# Shaping a nanobody against a PD-(D/E)XK nuclease superfamily protein

The target, a PD-(D/E)XK nuclease superfamily protein from Alphaproteobacteria: MPEFYDQSTCDYQPAAQPYLDAIARGIRDRAAARTFLLKKTEYAQAYAGAEPVWIEQWKKRDSKKSMKCPFWSNYWYEPCQNCDCRIDDSVSMEIDAIFFLRNAELKTLAVHIEMKRDGEGLSIGQAEAYRPRAACYRDKRRVRKTLLAHDHFITVLFCGIGTDIPLAEQHFDSVILHENARKVFPKYPAG

The starting binder, a 116-residue nanobody (VHH): QVQLVESGGGLVRTGGSLRLSCAASGSTSSFGNFKWYRQAPGLQREWIATIERSGAAIYASSVEGRFTGSRENEETVYLYLNNLEPEDTAVYYCEVRVWRSHQFYWGQGTQVTVSS

Computed backbone of the complex, before any changes:
């Protein structure tokens, strides 16, 4: 199986790689990590026992970066033709990971993941943009060939010291502290 | 400008009931789904109910059978909290999505305290 995060071909911060690798491997390999990811969200019950479809996702990616890091993605900066989802002053954005989980009823959940290390903050306009852009993909108002069709979405922030938690909870469906992720995701960075 | 106002919180004894309200205003486009969350002291916020535009409601397993959501109209939803337990003590928040923009708005929350 290919390496998920390979610093030689990805534009993400190199210091983020151990976090993203731990998150991706946990989601691939551990039911407990997937359960933890969804708990407290409205999809915990509907997607209980859902399996990652990361190989299907990987096969849809068509670039050297997407071949080596199948989960990294760009959003867009242009106004959407079919809705008003773009936040003023927002630009083209990247998301650290997008995963897809499929349940026994063959419904698919898109999980949009952003990760901030200790001391990193959310940029003005960045936090507000994730949920509307994820919803736009779900409602097929903006279509990308490299993303799987899906029925539901959530947005998740992994973060630590220095993050304004009340603000993050306004703009993400779930906020996971590094200290709690360490208990569930193998090899998650200590600090 | 979109505004959400929750109300109906208070102090109640174990086994008691409350009705929470959430009223949205200020959008030029339709309001979509409303969601109820709660946050107990020292814990992260927890989703507890979604009330769709149709009036259909979906609940977290922790409250299913005790809480009932309903929708009065496009702008107002209720959450009926029955058979309350001390573990239900939390600030209850309402969230709404504005349909065309997919923007999400929150109220300031309403405190529910359940005494033994």
């Amino acid at each position: 199986m290919p390496e998920f995060y390979d610093q030689s071909t990805c534009d993400y911060q190199p210091a983020a790689q151990p976090y993203l690798d731990a998150i991706a491997r946990g989601i691939r390999d551990r039911a407990a990590a997937r359960t933890f990811l969804l708990k407290k969200t409205e999809y915990a019950q509907a997607y209980a026992g859902a399996e990652p479809v990361w190989i299907e996702q990987w096969k849809k990616r068509d670039s050297k970066k997407s071949m080596k890091c199948p989960f990294w993605s760009n959003y867009w900066y242009e106004p959407c033709q079919n809705c008003d989802c773009r936040i003023d002053d927002s630009v083209s954005m990247e998301i650290d990971a997008i995963f897809f989980l499929r349940n026994a009823e063959l419904k698919t959940l898109a999980v949009h993941i952003e990760m901030k290390r200790d001391g990193e903050g959310l940029s003005i306009g960045q936090a507000e943009a994730y949920r509307p852009r994820a919803a736009c993909y779900r409602d097929k108002r903006r279509v990308r060939k490299t993303l799987l069709a899906h029925d539901h979405f959530i947005t998740v922030l992994f973060c630590g010291i220095g993050t304004d938690i009340p603000l993050a909870e306004q703009h993400f469906d779930s906020v996971i502290l590094h200290e709690n992720a360490r208990k569930v995701f193998p090899k998650y960075p200590a600090g | 400008q979109v505004q959400l106002v929750e109300s109906g919180g208070g102090l109640v004894r174990t086994g008691g009931s409350l009705r929470l309200s959430c009223a949205a205003s200020g959008s030029t486009s339709s309001f979509g789904n409303f969601k109820w969350y709660r946050q107990a002291p020292g814990l992260q916020r927890e989703w507890i109910a979604t009330i769709e535009r149709s009036g259909a409601a979906i609940y977290a397993s922790s409250v299913e059978g005790r809480f009932t959501g309903s929708r009065e109209n496009e702008e107002t939803v209720y959450l009926y909290l029955n058979n309350l337990e001390p573990e239900d003590t939390a600030v209850y928040y309402c969230e709404v999505r504005v349909w065309r923009s997919h923007q999400f708005y929150w109220g300031q929350g309403t405190q529910v305290t359940v005494s033994s």

The site spans target helices, strands and loops. The binder's CDR1 and CDR2 meet target E42, while its framework rests against target K40 to E42, E169 and Q170. CDR3 reaches the target's D84 loop and the helix carrying R131, P132, A135 and C136. Numbering is sequential along each chain and follows no antibody scheme.

Every structure and binding outcome here is a computational prediction, not a measurement. Each mutant is built from and compared with the reference, the best design so far, beginning with the starting binder.

## 1. Y59F + S101N + F104R

How does Y59F + S101N + F104R stack up against the reference on binding?

Prediction: Far behind it. In the reference, binder Y59 makes a backbone hydrogen bond to target Q45, S101 rests on target D84, and F104 lies against target R131. The mutant cannot be placed reliably. Swapping a phenyl ring for a positive charge beside an arginine may be costly, but the three mutations cannot be separated.

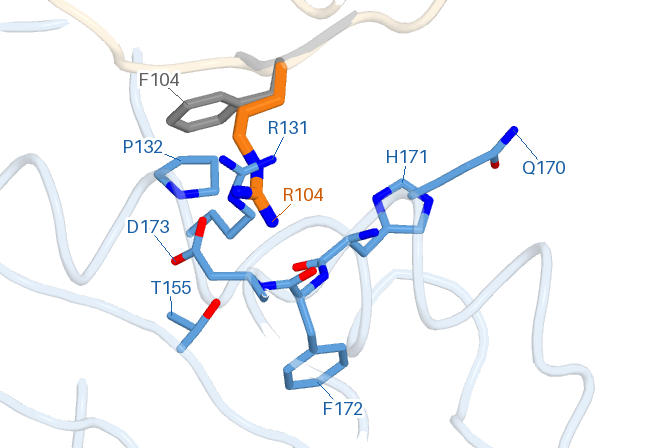
F104R overlaid on the reference pose near target R131, P132 and D173, with the old side chain gray, the new one orange and target residues blue. Here and below, any dashes link polar atoms that lie close in one sampled model; only those that persist from model to model count as bonds in the text.

## 2. Y59L + S101L + H102Q

What is the net effect on binding of Y59L + S101L + H102Q?

Prediction: A large net loss. Binder H102 normally covers target P132, A135 and C136 and hydrogen-bonds to target R141. Glutamine may fill that spot poorly, though without a dependable model of the complex, either leucine could also be responsible.

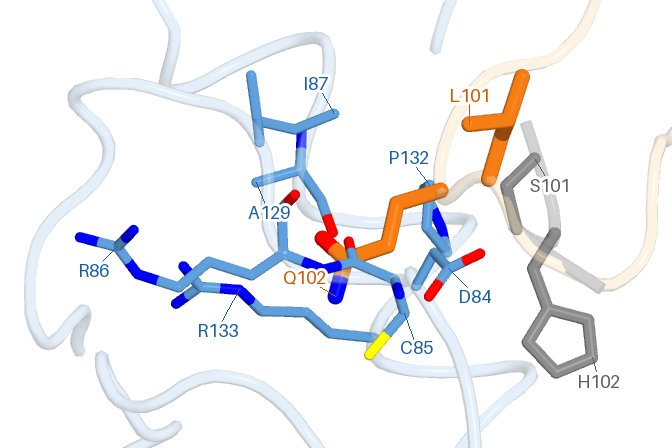
H102Q and S101L overlaid on the reference pose, near target D84, C85 and P132.

## 3. T50S + R97N + S101P

For binding, is T50S + R97N + S101P an upgrade or a downgrade?

Prediction: A steep downgrade. Binder T50 hydrogen-bonds to target E42 in the reference, while R97 only grazes target A135 and D139. No trustworthy binding mode emerges for the mutant. Proline restricts the backbone and might distort CDR3 beside target D84, but its effect is not isolated.

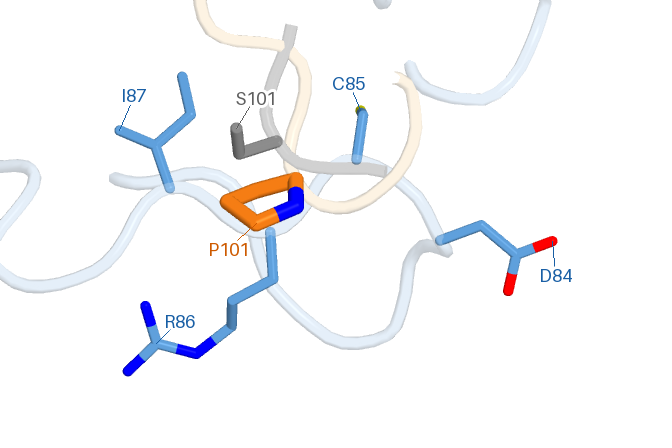
S101P beside target D84, C85, R86 and I87.

## 4. W99K

How does W99K compare with the reference on binding?

Prediction: Ahead of it. Binder position 99 hydrogen-bonds to target R141 through its backbone, so the bond survives the change of side chain. Binder R100 also gains packing against target C83. A flexible lysine may let the loop settle more easily than a bulky tryptophan does. W99K is carried forward.

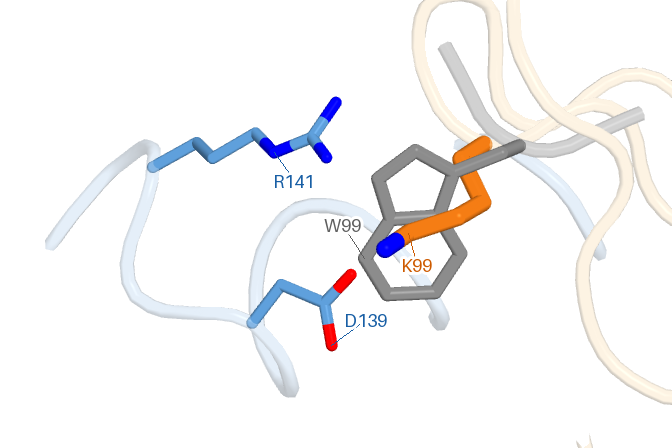
W99K with target D139 and R141.

## 5. T50A + Y59F + F104Y

What does T50A + Y59F + F104Y do to binding overall?

Prediction: A large net loss. The mutant's position on the target is uncertain. Alanine removes the hydroxyl that binder T50 offers target E42, and tyrosine adds one where binder F104 meets target R131 and P132. Either could matter, as could Y59F, although that binder residue only brushes target Q45.

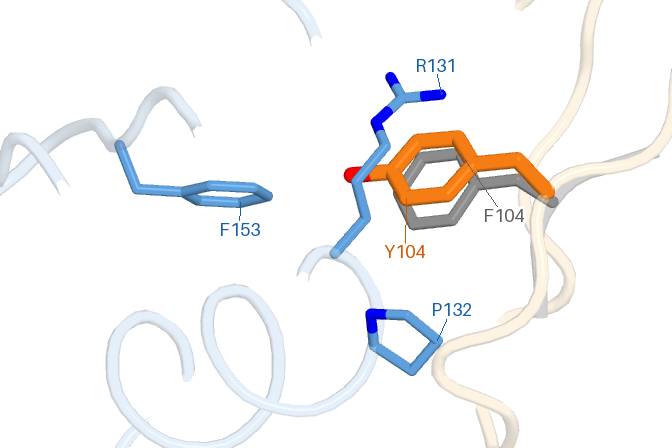
F104Y overlaid on the reference pose, with target R131, P132 and F153.

## 6. R100D + S101N + F104L

Is R100D + S101N + F104L a binding upgrade or downgrade?

Prediction: A major downgrade. Binder R100 holds target D84 through a salt bridge and a backbone hydrogen bond in the reference. Aspartate would bring like charges together, while F104L removes the ring lying on target R131 and P132. Both explanations are inferences, since the mutant yields no reliable complex.

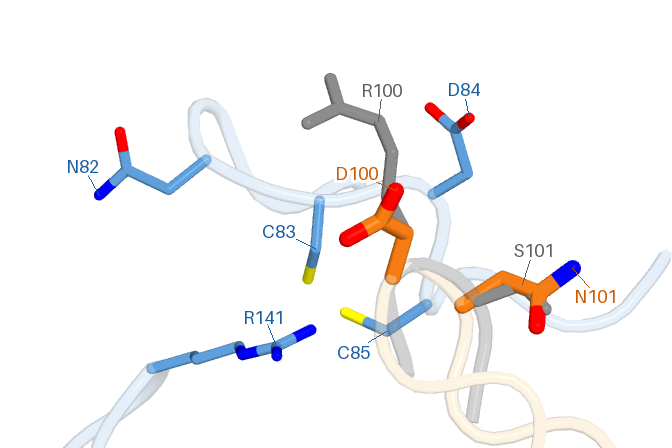
R100D and S101N overlaid on the reference pose, near target C83, D84 and R141.

## 7. Y59R + K99R + R100Q

Where does Y59R + K99R + R100Q stand against the reference on binding?

Prediction: Far behind it. No convincing placement is found. R100Q gives up the charge facing target D84, Y59R adds a charge near target Q45, and K99R alters a residue that reaches target R141 through its backbone. These contacts do not single out a cause.

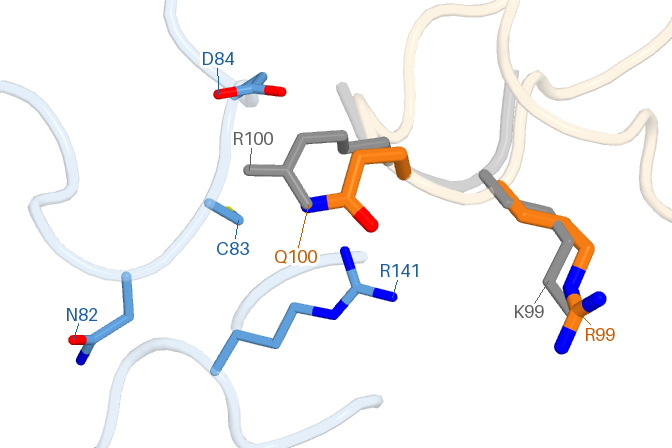
R100Q and K99R with target C83, D84 and R141.

## 8. N33D + R97F + H102K

What is the net effect on binding of N33D + R97F + H102K?

Prediction: A net gain. The salt bridge to target D139 passes from binder R97 to K102, and the new F97 packs against target A135. K102 loses histidine's contacts with target R141, but still covers target P132, A135 and C136 and adds C83 and C85.

Lysine plausibly suits this spot because its hydrocarbon stem can pack while its charged tip reaches the acid. Binder position 33 has no stable target contact before or after. The credit belongs to the set, and all three mutations join the reference.

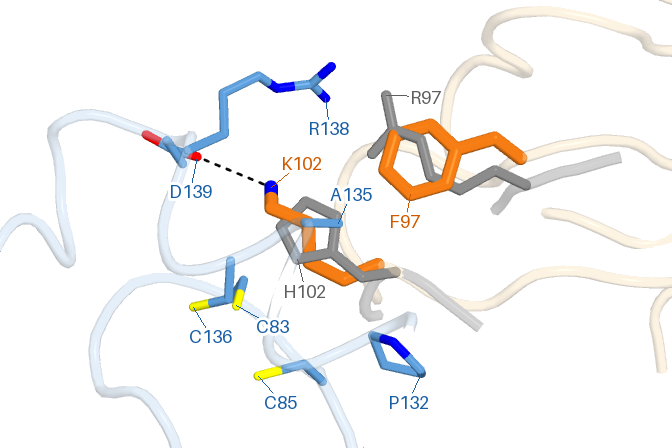
H102K and R97F among target C83, C85, P132, A135, C136 and D139.

## 9. Y59F + S101N + F104L

Does Y59F + S101N + F104L upgrade or downgrade binding?

Prediction: A severe downgrade. The mutant has no well-defined fit. In the reference, binder Y59 makes a backbone hydrogen bond to target Q45, and S101 only skims target D84 and C85. Suspicion therefore leans toward F104L, since branched leucine may not lie against target R131 as a flat ring does.

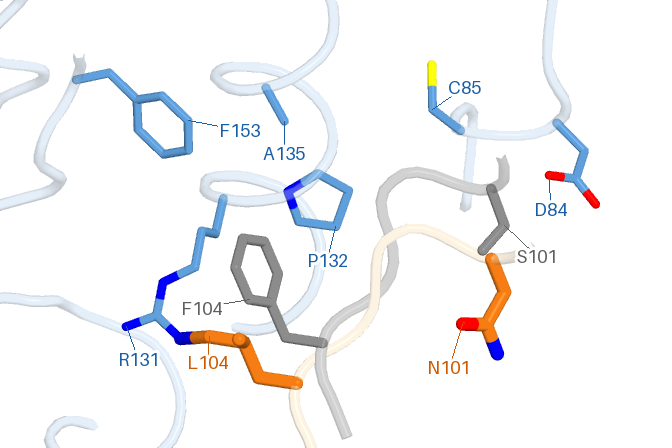
F104L and S101N with target D84, C85, R131 and P132.

## 10. S101N + K102W + Q103L

How does S101N + K102W + Q103L stack up against the reference on binding?

Prediction: Far behind it. Binder W102 still packs against target A135 and C136 but cannot form the salt bridge to D139. Binder N101 and L103 keep their predecessors' contacts. Elsewhere, binder R100 loses its bonds to target D84, and binder Q39 replaces Q44 in bonding to target E169. Bulk at 102 seems a poor substitute for charge.

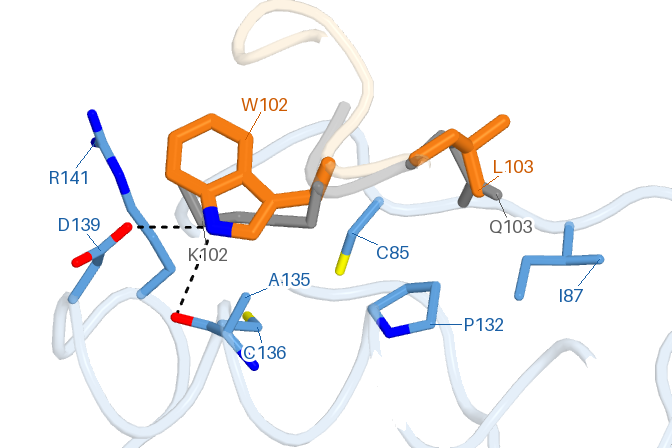
K102W and Q103L near target P132, A135, C136 and D139.

## 11. T50R + R100H + S101N

What is the net change in binding with T50R + R100H + S101N?

Prediction: Essentially none. T50R turns a hydrogen bond with target E42 into a salt bridge, and binder K35 gains packing there. R100H surrenders the salt bridge and backbone bond to target D84, while binder N101 settles against that residue. Gains and losses may cancel, and the reference stays. S101N is evidently tolerable in this company.

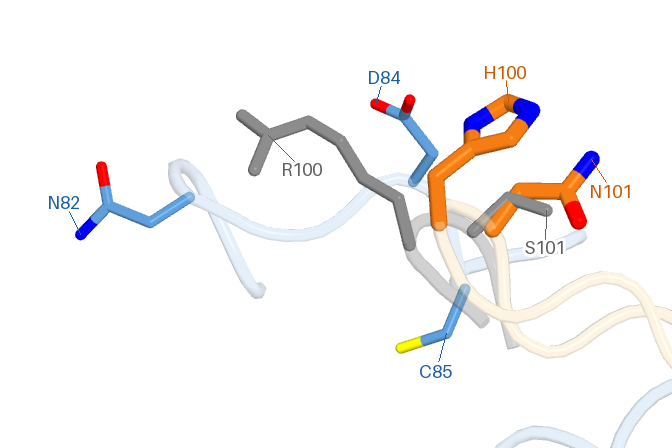
R100H and S101N beside target N82, D84 and C85.

## 12. E95Y

For binding, is E95Y an upgrade or a downgrade?

Prediction: A large downgrade. Binder E95 forms a salt bridge with target R131, and this mutation alone leaves no credible complex. Tyrosine is both neutral and larger, so lost charge pairing, crowding or both could explain it.

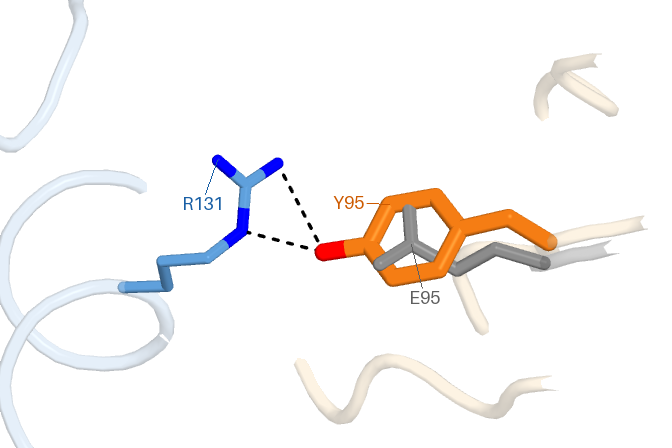
E95Y with target R131.

## 13. E95L + S101T + F104Y

How does E95L + S101T + F104Y fare against the reference on binding?

Prediction: Far behind it. Two binder partners of target R131 change together, the acid at 95 and the ring at 104, and the binding geometry becomes uncertain. Alongside E95Y, this suggests that the negative charge matters, though S101T and F104Y may contribute.

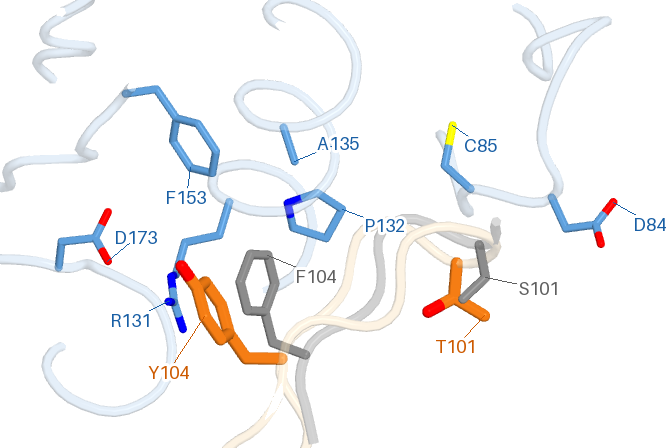
F104Y and S101T overlaid on the reference pose, near target D84, R131 and P132.

## 14. T50I + F97M + S101L

What is the net effect on binding of T50I + F97M + S101L?

Prediction: A heavy net loss. T50I removes a hydrogen-bond partner for target E42, F97M takes the ring off target A135, and S101L puts a greasy side chain near target D84. Each is a plausible cost, but there is no dependable structure to distinguish them.

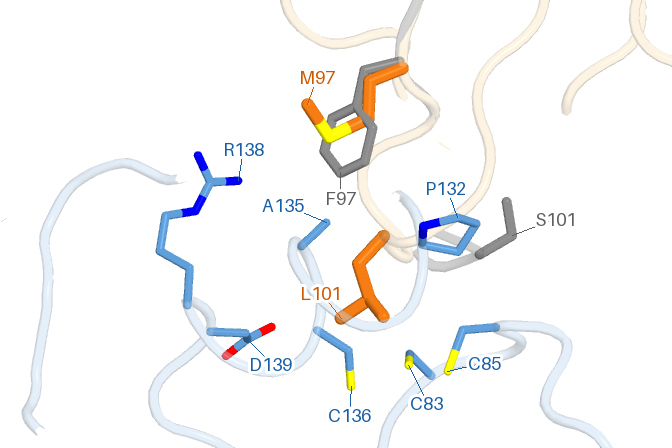
S101L and F97M overlaid on the reference pose, near target C83, C85 and A135.

## 15. F97M

Is F97M alone an upgrade or a downgrade for binding?

Prediction: A downgrade. Methionine makes only glancing contact with target A135, where phenylalanine packs, and binder F104 gains contact with target P132. A broad, rigid ring probably covers the small alanine better. The loss is milder than in mutant 14, implying that T50I, S101L or both add damage there.

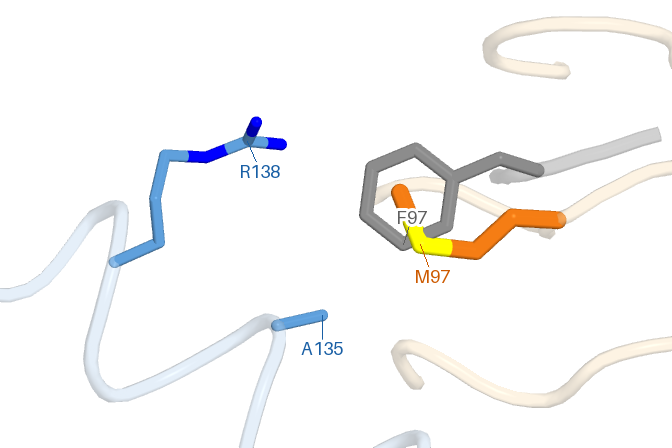
F97M beside target A135 and R138.

## 16. I58L + K102F + Q103W

How does I58L + K102F + Q103W compare with the reference on binding?

Prediction: Far behind it. Binder W103 extends its packing from target P132 to I87 and E128, and F102 packs widely, but the salt bridge to target D139 disappears. Binder Q44 and R45 also lose their hydrogen bonds to target E169, while binder position 58 remains marginal. As in mutant 10, aromatic packing apparently fails to repay lost polar bonds.

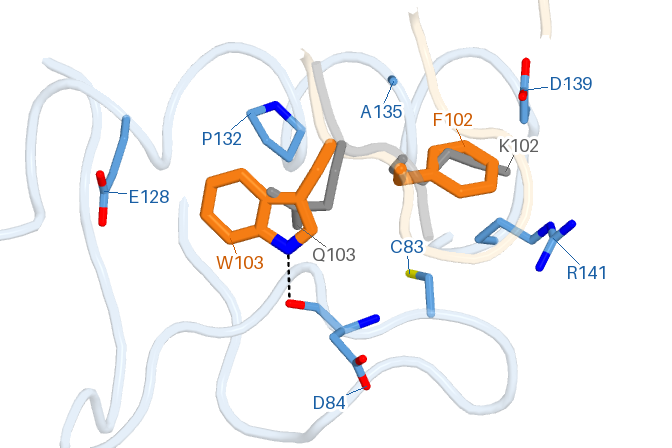
K102F and Q103W with target C83, E128, P132 and D139.

## 17. A56S + A57T + R100N

What does A56S + A57T + R100N do to binding overall?

Prediction: A net gain. Binder positions 56 and 57 have no lasting target contact before or after, and R100N gives up the salt bridge and backbone bond to target D84. Binder T50 gains packing against target E42, perhaps through a shift in CDR2, but the contacts do not really explain the improvement. All three mutations are carried forward.

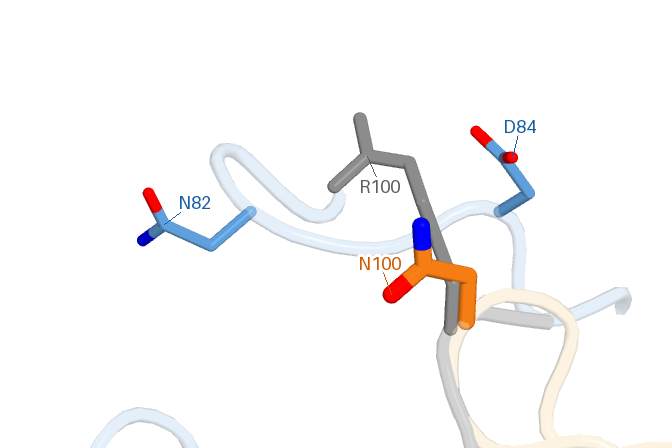
R100N beside target N82 and D84.

## 18. K35E + T50D + F104T

For binding, is K35E + T50D + F104T an upgrade or a downgrade?

Prediction: A steep downgrade. In the reference, target E42 takes a salt bridge from binder K35 and a hydrogen bond from T50. Two acids would probably repel it, even though K35E removes a positive charge close to target R131. F104T also strips away the ring against that arginine, and the mutant cannot be positioned with confidence.

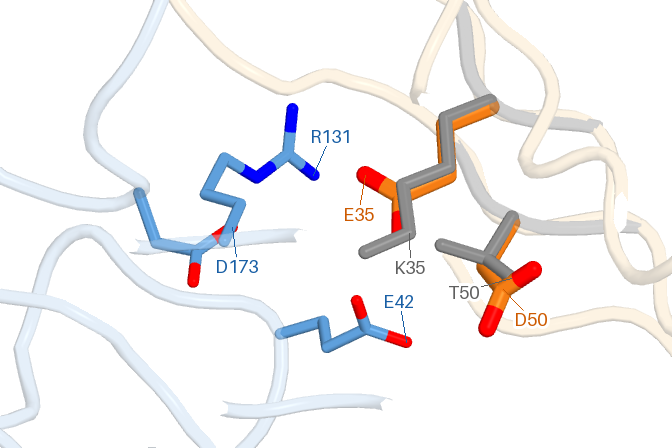
K35E and T50D overlaid on the reference pose, with target E42, R131 and D173.

## What does this target want from a binder?

The best design is mutant 17, which carries N33D + A56S + A57T + R97F + W99K + R100N + H102K. It is predicted to bind far better than the start, with a confidently modelled interface.

Its sequence: QVQLVESGGGLVRTGGSLRLSCAASGSTSSFGDFKWYRQAPGLQREWIATIERSGSTIYASSVEGRFTGSRENEETVYLYLNNLEPEDTAVYYCEVFVKNSKQFYWGQGTQVTVSS

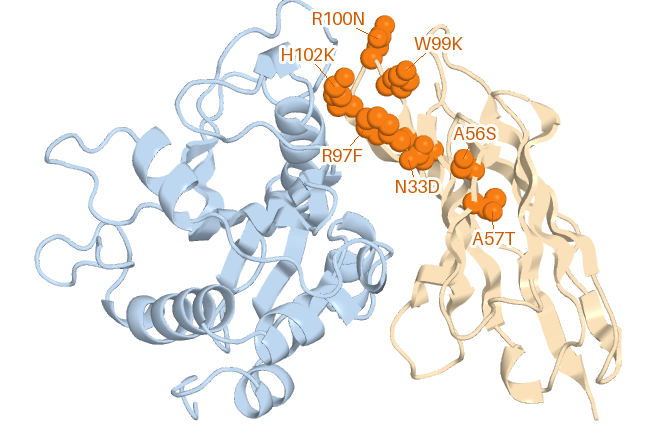
The whole final complex, with the target pale blue, the binder pale orange and side chains that differ from the start as orange spheres.

The predictions favor complementary charges at three places: binder E95 with target R131, binder K102 with target D139, and binder K35 with target E42. Of these, only E95 is tested alone. Around them, they favor phenylalanine at binder 97 over target A135 and at binder 104 against target R131, although every replacement at 104 comes with other mutations.

Binder position 50 appears to suit a hydrogen-bond donor for target E42, either threonine or arginine. The unchanged framework completes the modelled interface, with binder W47 on target T41 and E42, and binder Q44, R45 and W106 along target E169 and Q170. The salt bridge from binder 100 to target D84 looks dispensable.

The predictions disfavor designs that put like charges beside target E42, D84 or R131, remove the binder's acid at 95, give up its phenylalanines at 97 or 104, or trade its lysine at 102 for aromatic bulk.